# Design review: a three-helix minibinder against a DUF1667 domain-containing protein

The target is a DUF1667 domain-containing protein from Gudongella; the sequence shown may be one domain of it. The binder is a 65-residue minibinder.

Target sequence: MNYLNVKCNICPVGCILEVDGSETDINVTGNRCGRGIDYARKLISEDSKILTGRCILLNGPMGRLPVVSSRPVPKDISDAVLEQIRNLRVDAPIEKGQILIGNIMGSGIDILAQRRVGRSSR

Starting binder: GNEFDKYIPEIEEFVRNNYERYRMEDDEMTAFRLAEKFLEYLGIDDDELFFFAVRVILRVLKRMQ

Backbone model:
């Protein structure tokens, strides 16, 4: 994402920043002090993206279940989130979009099943 | 290119040889199952390769229709 509108949380003023560009060539407006620019640079350097992974699936047609995050996950927690996903054990049947981990790490992000899977004797 | 592009011919061959054995009720679940079996065949445990393989397999299954 090359463009952001965010509220600066550095001071009580709460400037609404418009941030465009890359970590090395950034354009920031709406700030009232230099700290807003530093805040915006940090945000651009942190990637947030929808995470996908697989958890352990019991009694299903496959050994692992594909999962997806409900919203983009900040880079600084993504490794920890992926670790929780890999260690998660769920039992079929599972519904598409079923919340498997709610509010993971207090982030407001849920981990969801990508597909419905039925219980299997396989 | 993608670092996984080198797997494309192997994935396509795996689908041709294993589709009937592992097919499920819909193409997406078939692709997930085949991708899992492909990774097991290679002895590789890499979720990024898994999802790459799913995309390749879905394209192959569409062509088989």
């Amino acid at each position: 994402m090359n463009y952001l509108n965010v509220k600066c949380n550095i001071c009580p003023v709460g400037c609404i920043l418009e941030v465009d560009g890359s970590e090395t060539d950034i354009n920031v407006t709406g700030n009232r002090c230099g700290r807003g620019i530093d805040y915006a640079r940090k945000l651009i350097s942190e990637d947030s993206k929808i995470l996908t992974g697989r958890c352990i699936l019991l009694n299903g047609p496959m050994g692992r279940l594909p999962v997806v995050s409900s919203r983009p996950v900040p880079k600084d927690i993504s490794d920890a989130v992926l670790e929780q996903i890999r260690n998660l054990r769920v039992d079929a049947p599972i519904e598409k979009g079923q919340i498997l981990i709610g509010n993971i790490m207090g982030s407001g992000i849920d981990i969801l099943a990508q597909r419905r899977v039925g219980r299997s004797s396989r | 290119g993608n670092e996984f592009d080198k797997y494309i011919p192997e994935i396509e061959e795996f689908v041709r040889n294993n589709y009937e054995r592992y097919r499920m009720e819909d193409d997406e679940m078939t692709a997930f199952r085949l991708a899992e079996k492909f990774l097991e065949y290679l002895g590789i445990d890499d979720d990024e390769l898994f999802f790459f393989a799913v995309r390749v397999i879905l394209r192959v299954l569409k062509r088989m229709q």

Nothing described here was made or tested in a laboratory: the structures are models, and every effect on binding is a prediction.

The target site mixes greasy and positively charged surface. Pro61, Met62, Pro66 and Val117 offer nonpolar contacts, while Arg54, Arg64, Arg86 and Arg115 carry positive charge. Thr52 and Gly53 line one edge.

The starting binder met this surface with its second and third helices and nearby loops. On helix 2, Glu28 paired with target Arg115, Met29 lay against Arg115 and Val117, Phe32 covered Met62, Pro66 and Arg115, and Glu36 paired with Arg54. On helix 3, Asp47 held Arg54, Phe50 packed on Arg54 and Pro66, and Phe51 packed on Thr52, Gly53 and Pro66. Asp45, in the loop before helix 3, sat among Arg54, Arg64 and Arg86.

## E3R + R21K

This candidate changed two binder residues far from the action, and the model saw essentially no difference in binding. Neither Glu3 nor Arg21 had a steady target contact, and neither did Arg3 or Lys21. Surface changes away from the interface probably had little to act on. The starting design remained the current lead.

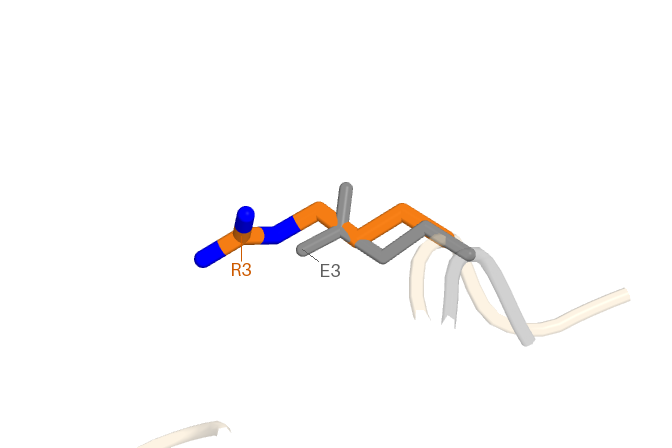
Close-up of E3R, old side chain gray and new one orange, with no target residue (blue) close enough to be drawn. In every panel, a dashed line is a polar contact in that particular model; the discussion ignores those that don't recur across predictions.

## F50L + F51L

Both helix 3 phenylalanines became leucine, and the candidate was far less likely to bind, by the model. Phe50 had packed on target Arg54 and Pro66, and Phe51 on Thr52, Gly53 and Pro66. The model gave no dependable placement for the variant, so its new contacts cannot be read. Leucine is still greasy but lacks an aromatic ring, which may be what this patch missed. The lead was unchanged.

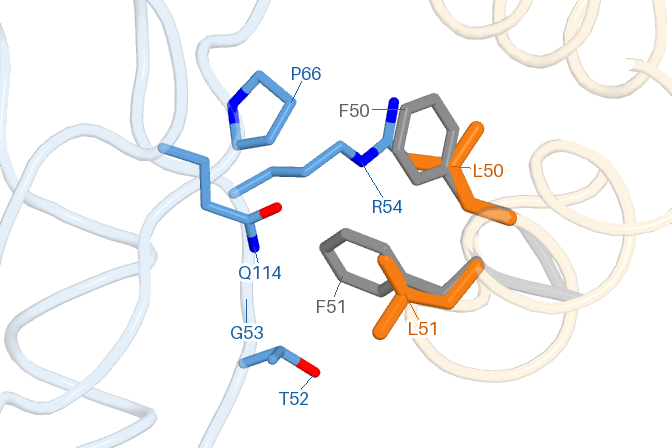
Close-up of F50L and F51L, the variant laid onto the earlier design's pose, with target Thr52, Gly53, Arg54, Pro66 and Gln114.

## D45Y + D47M

Two acidic residues near the start of helix 3 were replaced by uncharged ones, a change predicted to impair binding severely. Asp45 had formed salt bridges with target Arg54, Arg64 and Arg86; Asp47 had paired with Arg54 and also hydrogen-bonded to its backbone. Neither Tyr45 nor Met47 can supply a negative charge, a likely reason for the drop, though the variant's own pose was too uncertain to show what replaced those contacts. The pair does not reveal which loss mattered more. The lead stood.

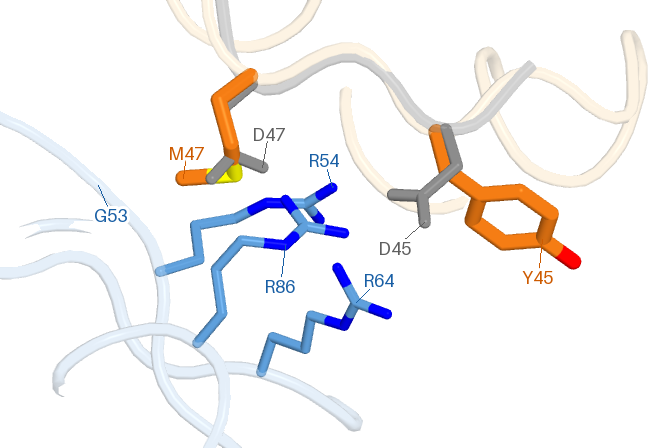
Close-up of D45Y and D47M, the variant laid onto the earlier design's pose, with target Gly53, Arg54, Arg64 and Arg86.

## M29L + K62A

This candidate came out ahead in the prediction and became the current lead, carrying both mutations forward. On helix 2, Met29 had packed on target Arg115 and Val117; Leu29 made only light contact with Met62, Arg115, Arg116 and Val117. Position 62, on helix 3, had no steady target contact before or after. The contacts therefore do not explain the gain, and the two mutations were not separated.

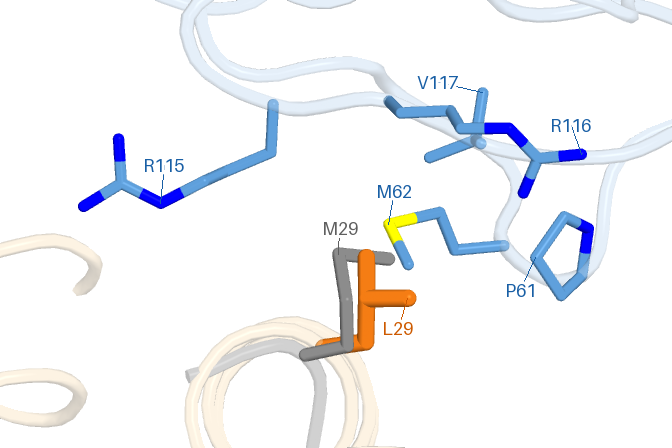
Close-up of M29L, with target Pro61, Met62, Arg115, Arg116 and Val117.

## E28Y + F50W

Here an acid on helix 2 and a phenylalanine on helix 3 both became larger aromatics, and the combination was computed to be unfavorable. Tyr28 still packed on target Arg115 but gave up the salt bridge Glu28 had made there. Trp50 kept Phe50's contacts with Arg54 and Pro66. The lost charge pairing is the clearest visible cost, though Trp50 may also have contributed. The lead was kept.

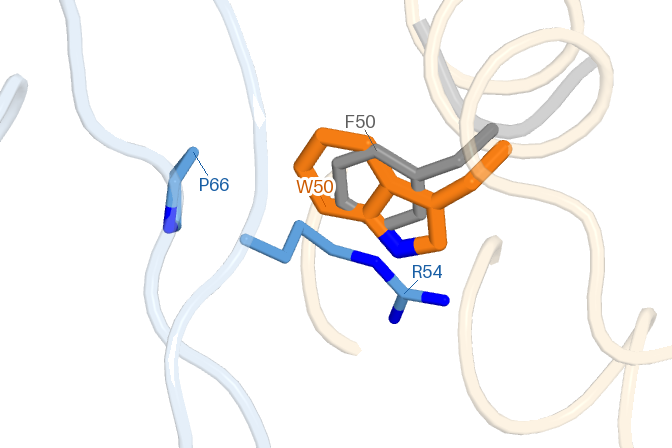
Close-up of F50W, with target Arg54 and Pro66.

## E28K + R33E

These two helix 2 mutations reversed the charge at each position, and the candidate fell far behind in the prediction. Lys28 had no steady contact where Glu28 had paired with target Arg115, plausibly because like charges repel. Glu33 picked up a salt bridge with Arg115, but Arg33's hydrogen bond to the backbone of Pro61 was gone. Elsewhere, Met24 lost Pro61 and Phe32 lost Met62, so moving the negative charge did not preserve the rest of the interface. The lead did not change.

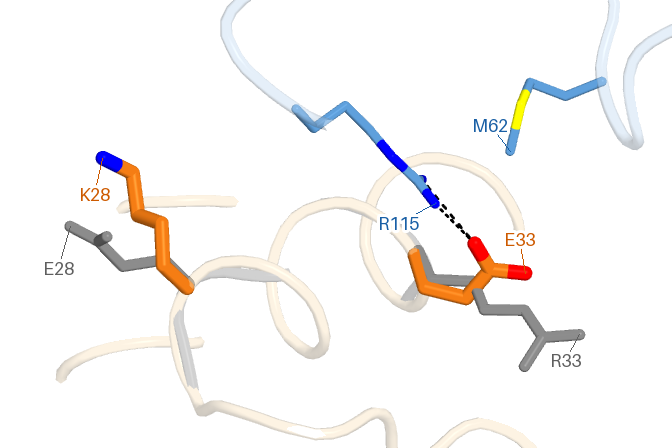
Close-up of E28K and R33E, the old binder laid onto the new pose, with target Met62 and Arg115.

## E25L + R33Q

This candidate, which removed one charge from the loop before helix 2 and one from the helix itself, was predicted to diminish binding greatly. Glu25 had a salt bridge with target Arg116 in the current lead; Leu25 had no steady contact. Gln33 only grazed Pro61 and Met62, without the backbone hydrogen bond Arg33 had made. Loss of the acid beside an arginine is a reasonable suspect, but the two effects remain tangled. The lead was retained.

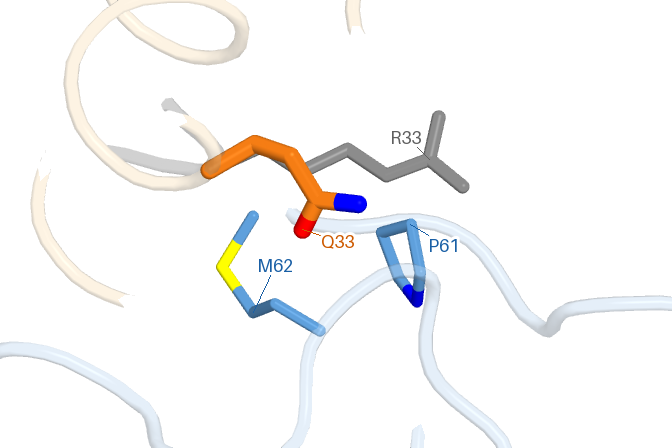
Close-up of R33Q, with target Pro61 and Met62.

## F32L + D45W

With a smaller side chain on helix 2 and a large aromatic in the loop before helix 3, this candidate was much less likely to bind, by the model. Leu32 still reached target Met62, Pro66 and Arg115. Asp45, by now only lightly touching Arg54, gave way to Trp45, which packed on Arg64 and Arg86. New contacts also appeared from Asp26 and Leu29 to Arg115. On contacts alone this looks no poorer, so the listed interactions do not account for the large drop. The lead was untouched.

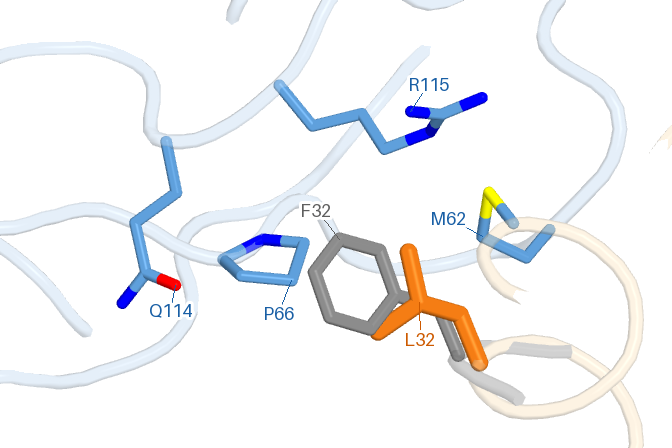
Close-up of F32L, with target Met62, Pro66, Gln114 and Arg115.

## F32P + F50Y

Proline at position 32 and tyrosine at position 50 together were computed to be strongly unfavorable. Phe32 had covered target Met62, Pro66 and Arg115, while Phe50 had packed on Arg54 and Pro66. No trustworthy pose emerged for the variant. Proline fits poorly inside a helix and lacks phenylalanine's ring, so it is the likelier culprit, although the pair was not split. The lead stayed in place.

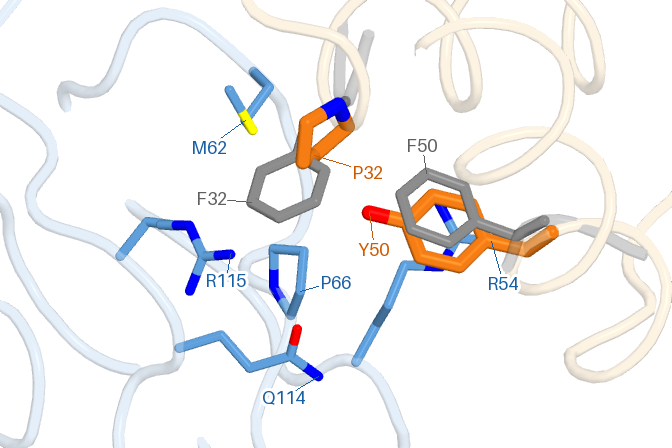
Close-up of F32P and F50Y, the variant laid onto the earlier design's pose, with target Arg54, Met62, Pro66, Gln114 and Arg115.

## F50Y + F51T

Adding polarity to both helix 3 phenylalanines was predicted to impair binding. Tyr50 kept target Arg54 but lost Pro66, and Thr51 lost all of Phe51's steady contacts. Asp47 also lost its packing and backbone hydrogen bond at Arg54. New contacts from Met24, Asp26 and Leu29 did not make up the difference. Threonine is small and partly polar, probably a weak substitute for an aromatic ring here. The lead held.

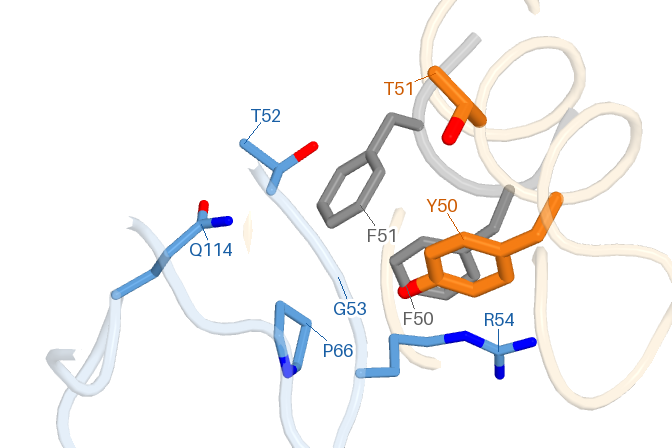
Close-up of F50Y and F51T, with target Thr52, Gly53, Arg54, Pro66 and Gln114.

## E36L + F50D

This candidate swapped an acid for a greasy residue on helix 2 and did the reverse on helix 3; its predicted binding was far poorer. Glu36 had paired with target Arg54, packed on Met62 and hydrogen-bonded to the backbone of Gly63 and Arg64. Phe50 had packed on Arg54 and Pro66. The model could not place the variant reliably. Leu36 cannot form the salt bridge, and Asp50 is a poor match for Pro66, so either mutation could have hurt. The lead was not replaced.

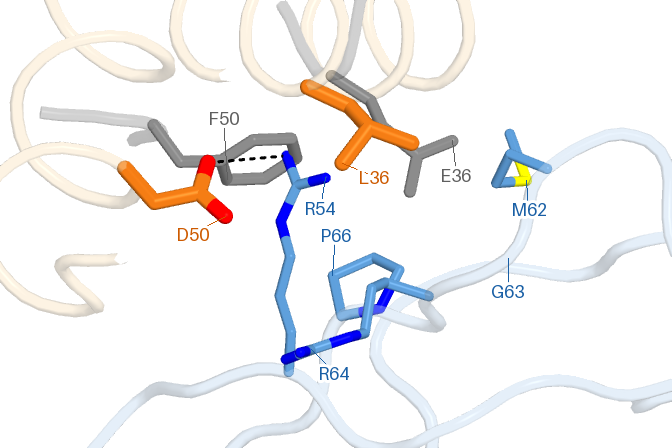
Close-up of E36L and F50D, with target Arg54, Met62, Gly63, Arg64 and Pro66.

## E28Y + F51Q

Tyrosine at position 28, this time joined by glutamine at position 51, left the candidate far behind in the prediction. Tyr28 packed on target Pro66 and Arg115 but again lacked the salt bridge. Gln51 kept none of Phe51's steady contacts, and the pairing of Glu36 with Arg54 disappeared along with Asp47's packing and backbone hydrogen bond there. A polar side chain probably suits this greasy patch badly, but the mutations share the blame. The lead remained as before.

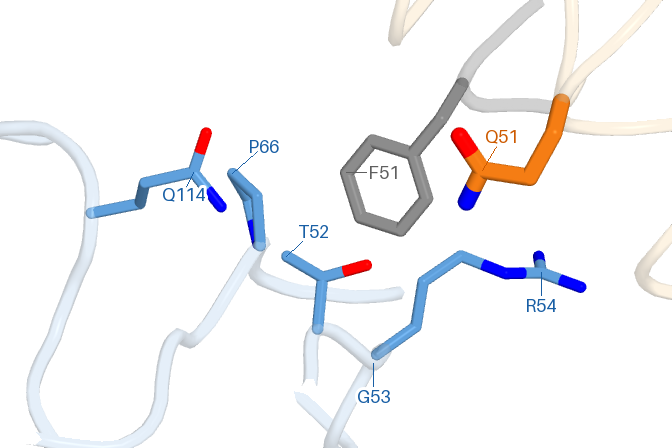
Close-up of F51Q, with target Thr52, Gly53, Arg54, Pro66 and Gln114.

## L29K + D45E

A positive charge at position 29 and a longer acid at position 45 were predicted to reduce binding sharply. Leu29 had brushed target Met62, Arg115, Arg116 and Val117, and Asp45 had barely met Arg54. The variant's pose was unreliable. Lysine near two arginines risks repulsion, a likely problem, whereas D45E kept the negative charge. The lead carried on.

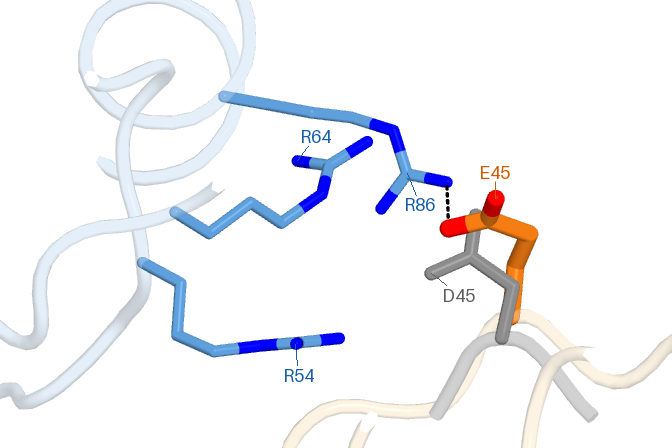
Close-up of D45E, with target Arg54, Arg64 and Arg86.

## E28D + F51V

A shorter acid on helix 2 and a smaller greasy residue on helix 3 made the candidate much less likely to bind, by the model. Asp28 preserved both the packing and the salt bridge with target Arg115. Val51, by contrast, merely skimmed Thr52, and the Arg54 contacts of Glu36 and Asp47 suffered the same losses as with Gln51. Valine's smaller size may have left the patch underfilled, though E28D cannot be cleared entirely. The lead was preserved.

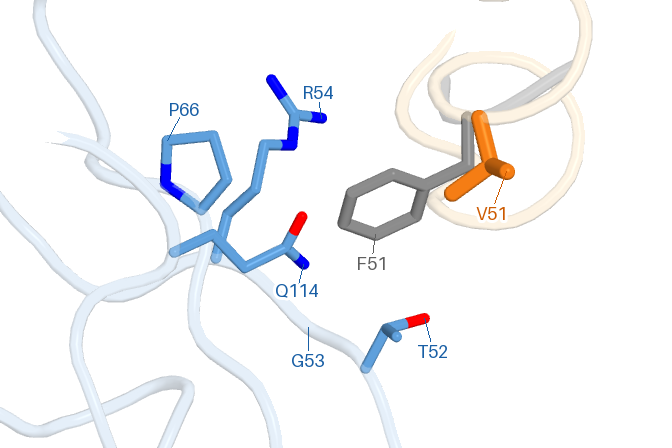
Close-up of F51V, with target Thr52, Gly53, Arg54, Pro66 and Gln114.

## R33V + R55P

This candidate was predicted to boost binding and became the current lead, adding both mutations to M29L and K62A. Val33 exchanged Arg33's hydrogen bond to the backbone of target Pro61 for packing on Met62, a natural greasy match. Leu29 now packed on Pro61 and Arg115, and Asp26 gained a salt bridge with Arg115, while Met24 lost Pro61. Position 55, on helix 3, had no steady target contact either way, so its share is unknown.

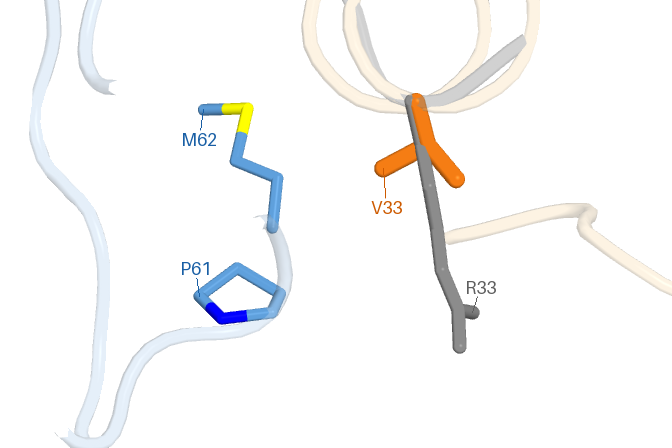
Close-up of R33V, with target Pro61 and Met62.

## D26L + L29I

Replacing a loop acid and reshaping a greasy side chain on helix 2 was computed to be highly unfavorable. Leu26 lost the salt bridge with target Arg115. Ile29 kept Pro61 but not Met62 or Arg115, while Val33 gained Pro61. Both the missing charge and the changed side-chain shape are plausible causes, and they cannot be ranked. The lead survived intact.

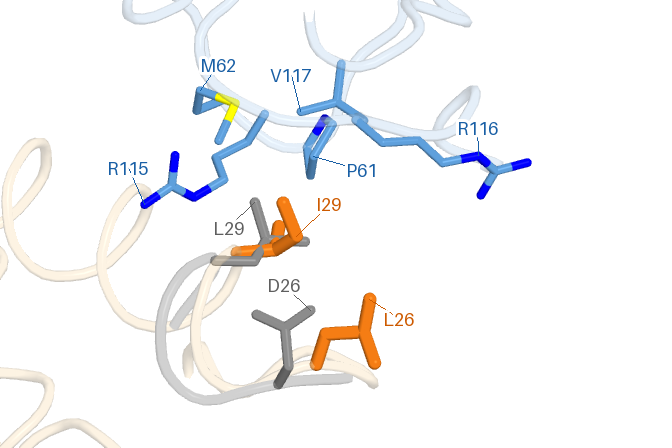
Close-up of D26L and L29I, with target Pro61, Met62, Arg115, Arg116 and Val117.

## L29F + F50Y

Phenylalanine at position 29 with tyrosine at position 50 came out behind in the prediction. Phe29 kept target Pro61, Met62 and Arg115 and added Val117. Tyr50 again lost Pro66, and Glu28 no longer packed on Arg115. The added polarity of Tyr50 beside a proline may have cost something, but the extra bulk at position 29 is not exonerated. The lead was not displaced.

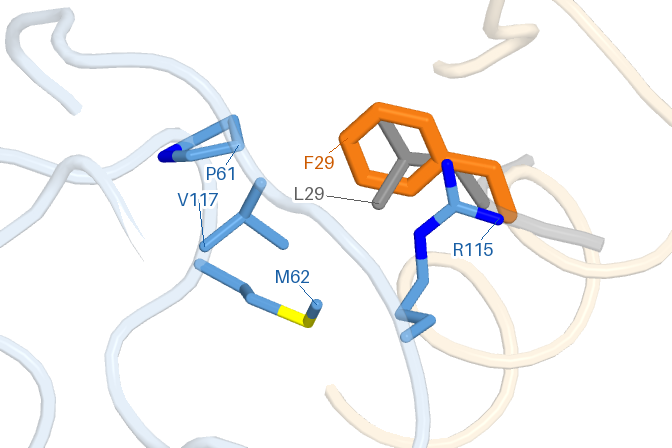
Close-up of L29F, with target Pro61, Met62, Arg115 and Val117.

## The best design

The best design overall carried M29L, K62A, R33V and R55P, and was far more likely to bind than the starting binder, by the model.

Final binder: GNEFDKYIPEIEEFVRNNYERYRMEDDELTAFVLAEKFLEYLGIDDDELFFFAVPVILRVLARMQ

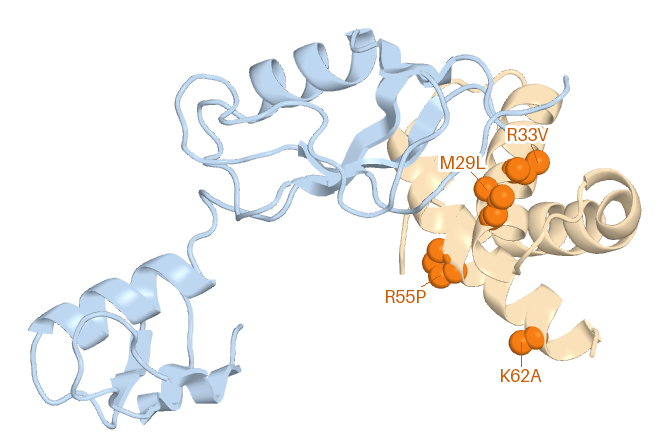
The whole final complex, target pale blue and binder pale orange, with side chains that differ from the start as orange spheres.

## What this target wants from a binder

The predictions favor a greasy core ringed by acids. Phe50 and Phe51 should stay aromatic: every replacement tried at 51 accompanied a decline, and so did every one at 50, even tryptophan, which kept the contacts. Phe32 also looks worth keeping. None of these positions was tested alone.

Around that core, the target's arginines favor negative charge. Glu28 and Asp26 serve Arg115, while Glu36 and Asp47 serve Arg54. Lysine at 28 or 29 is best avoided, as is trading these acids for uncharged residues. Asp28 kept the contacts, but its effect is unresolved. Asp45 is less certain, since its contacts had faded in the later lead. Glu25 may help through Arg116.

Leucine is the best-supported choice at 29, and valine at 33, facing Met62; both arrived with a second mutation, so the credit is shared. Positions 3 and 21 appear permissive. One open question is binder Lys37, which sits near target Arg122 with like charge; a neutral or acidic residue there remains untested.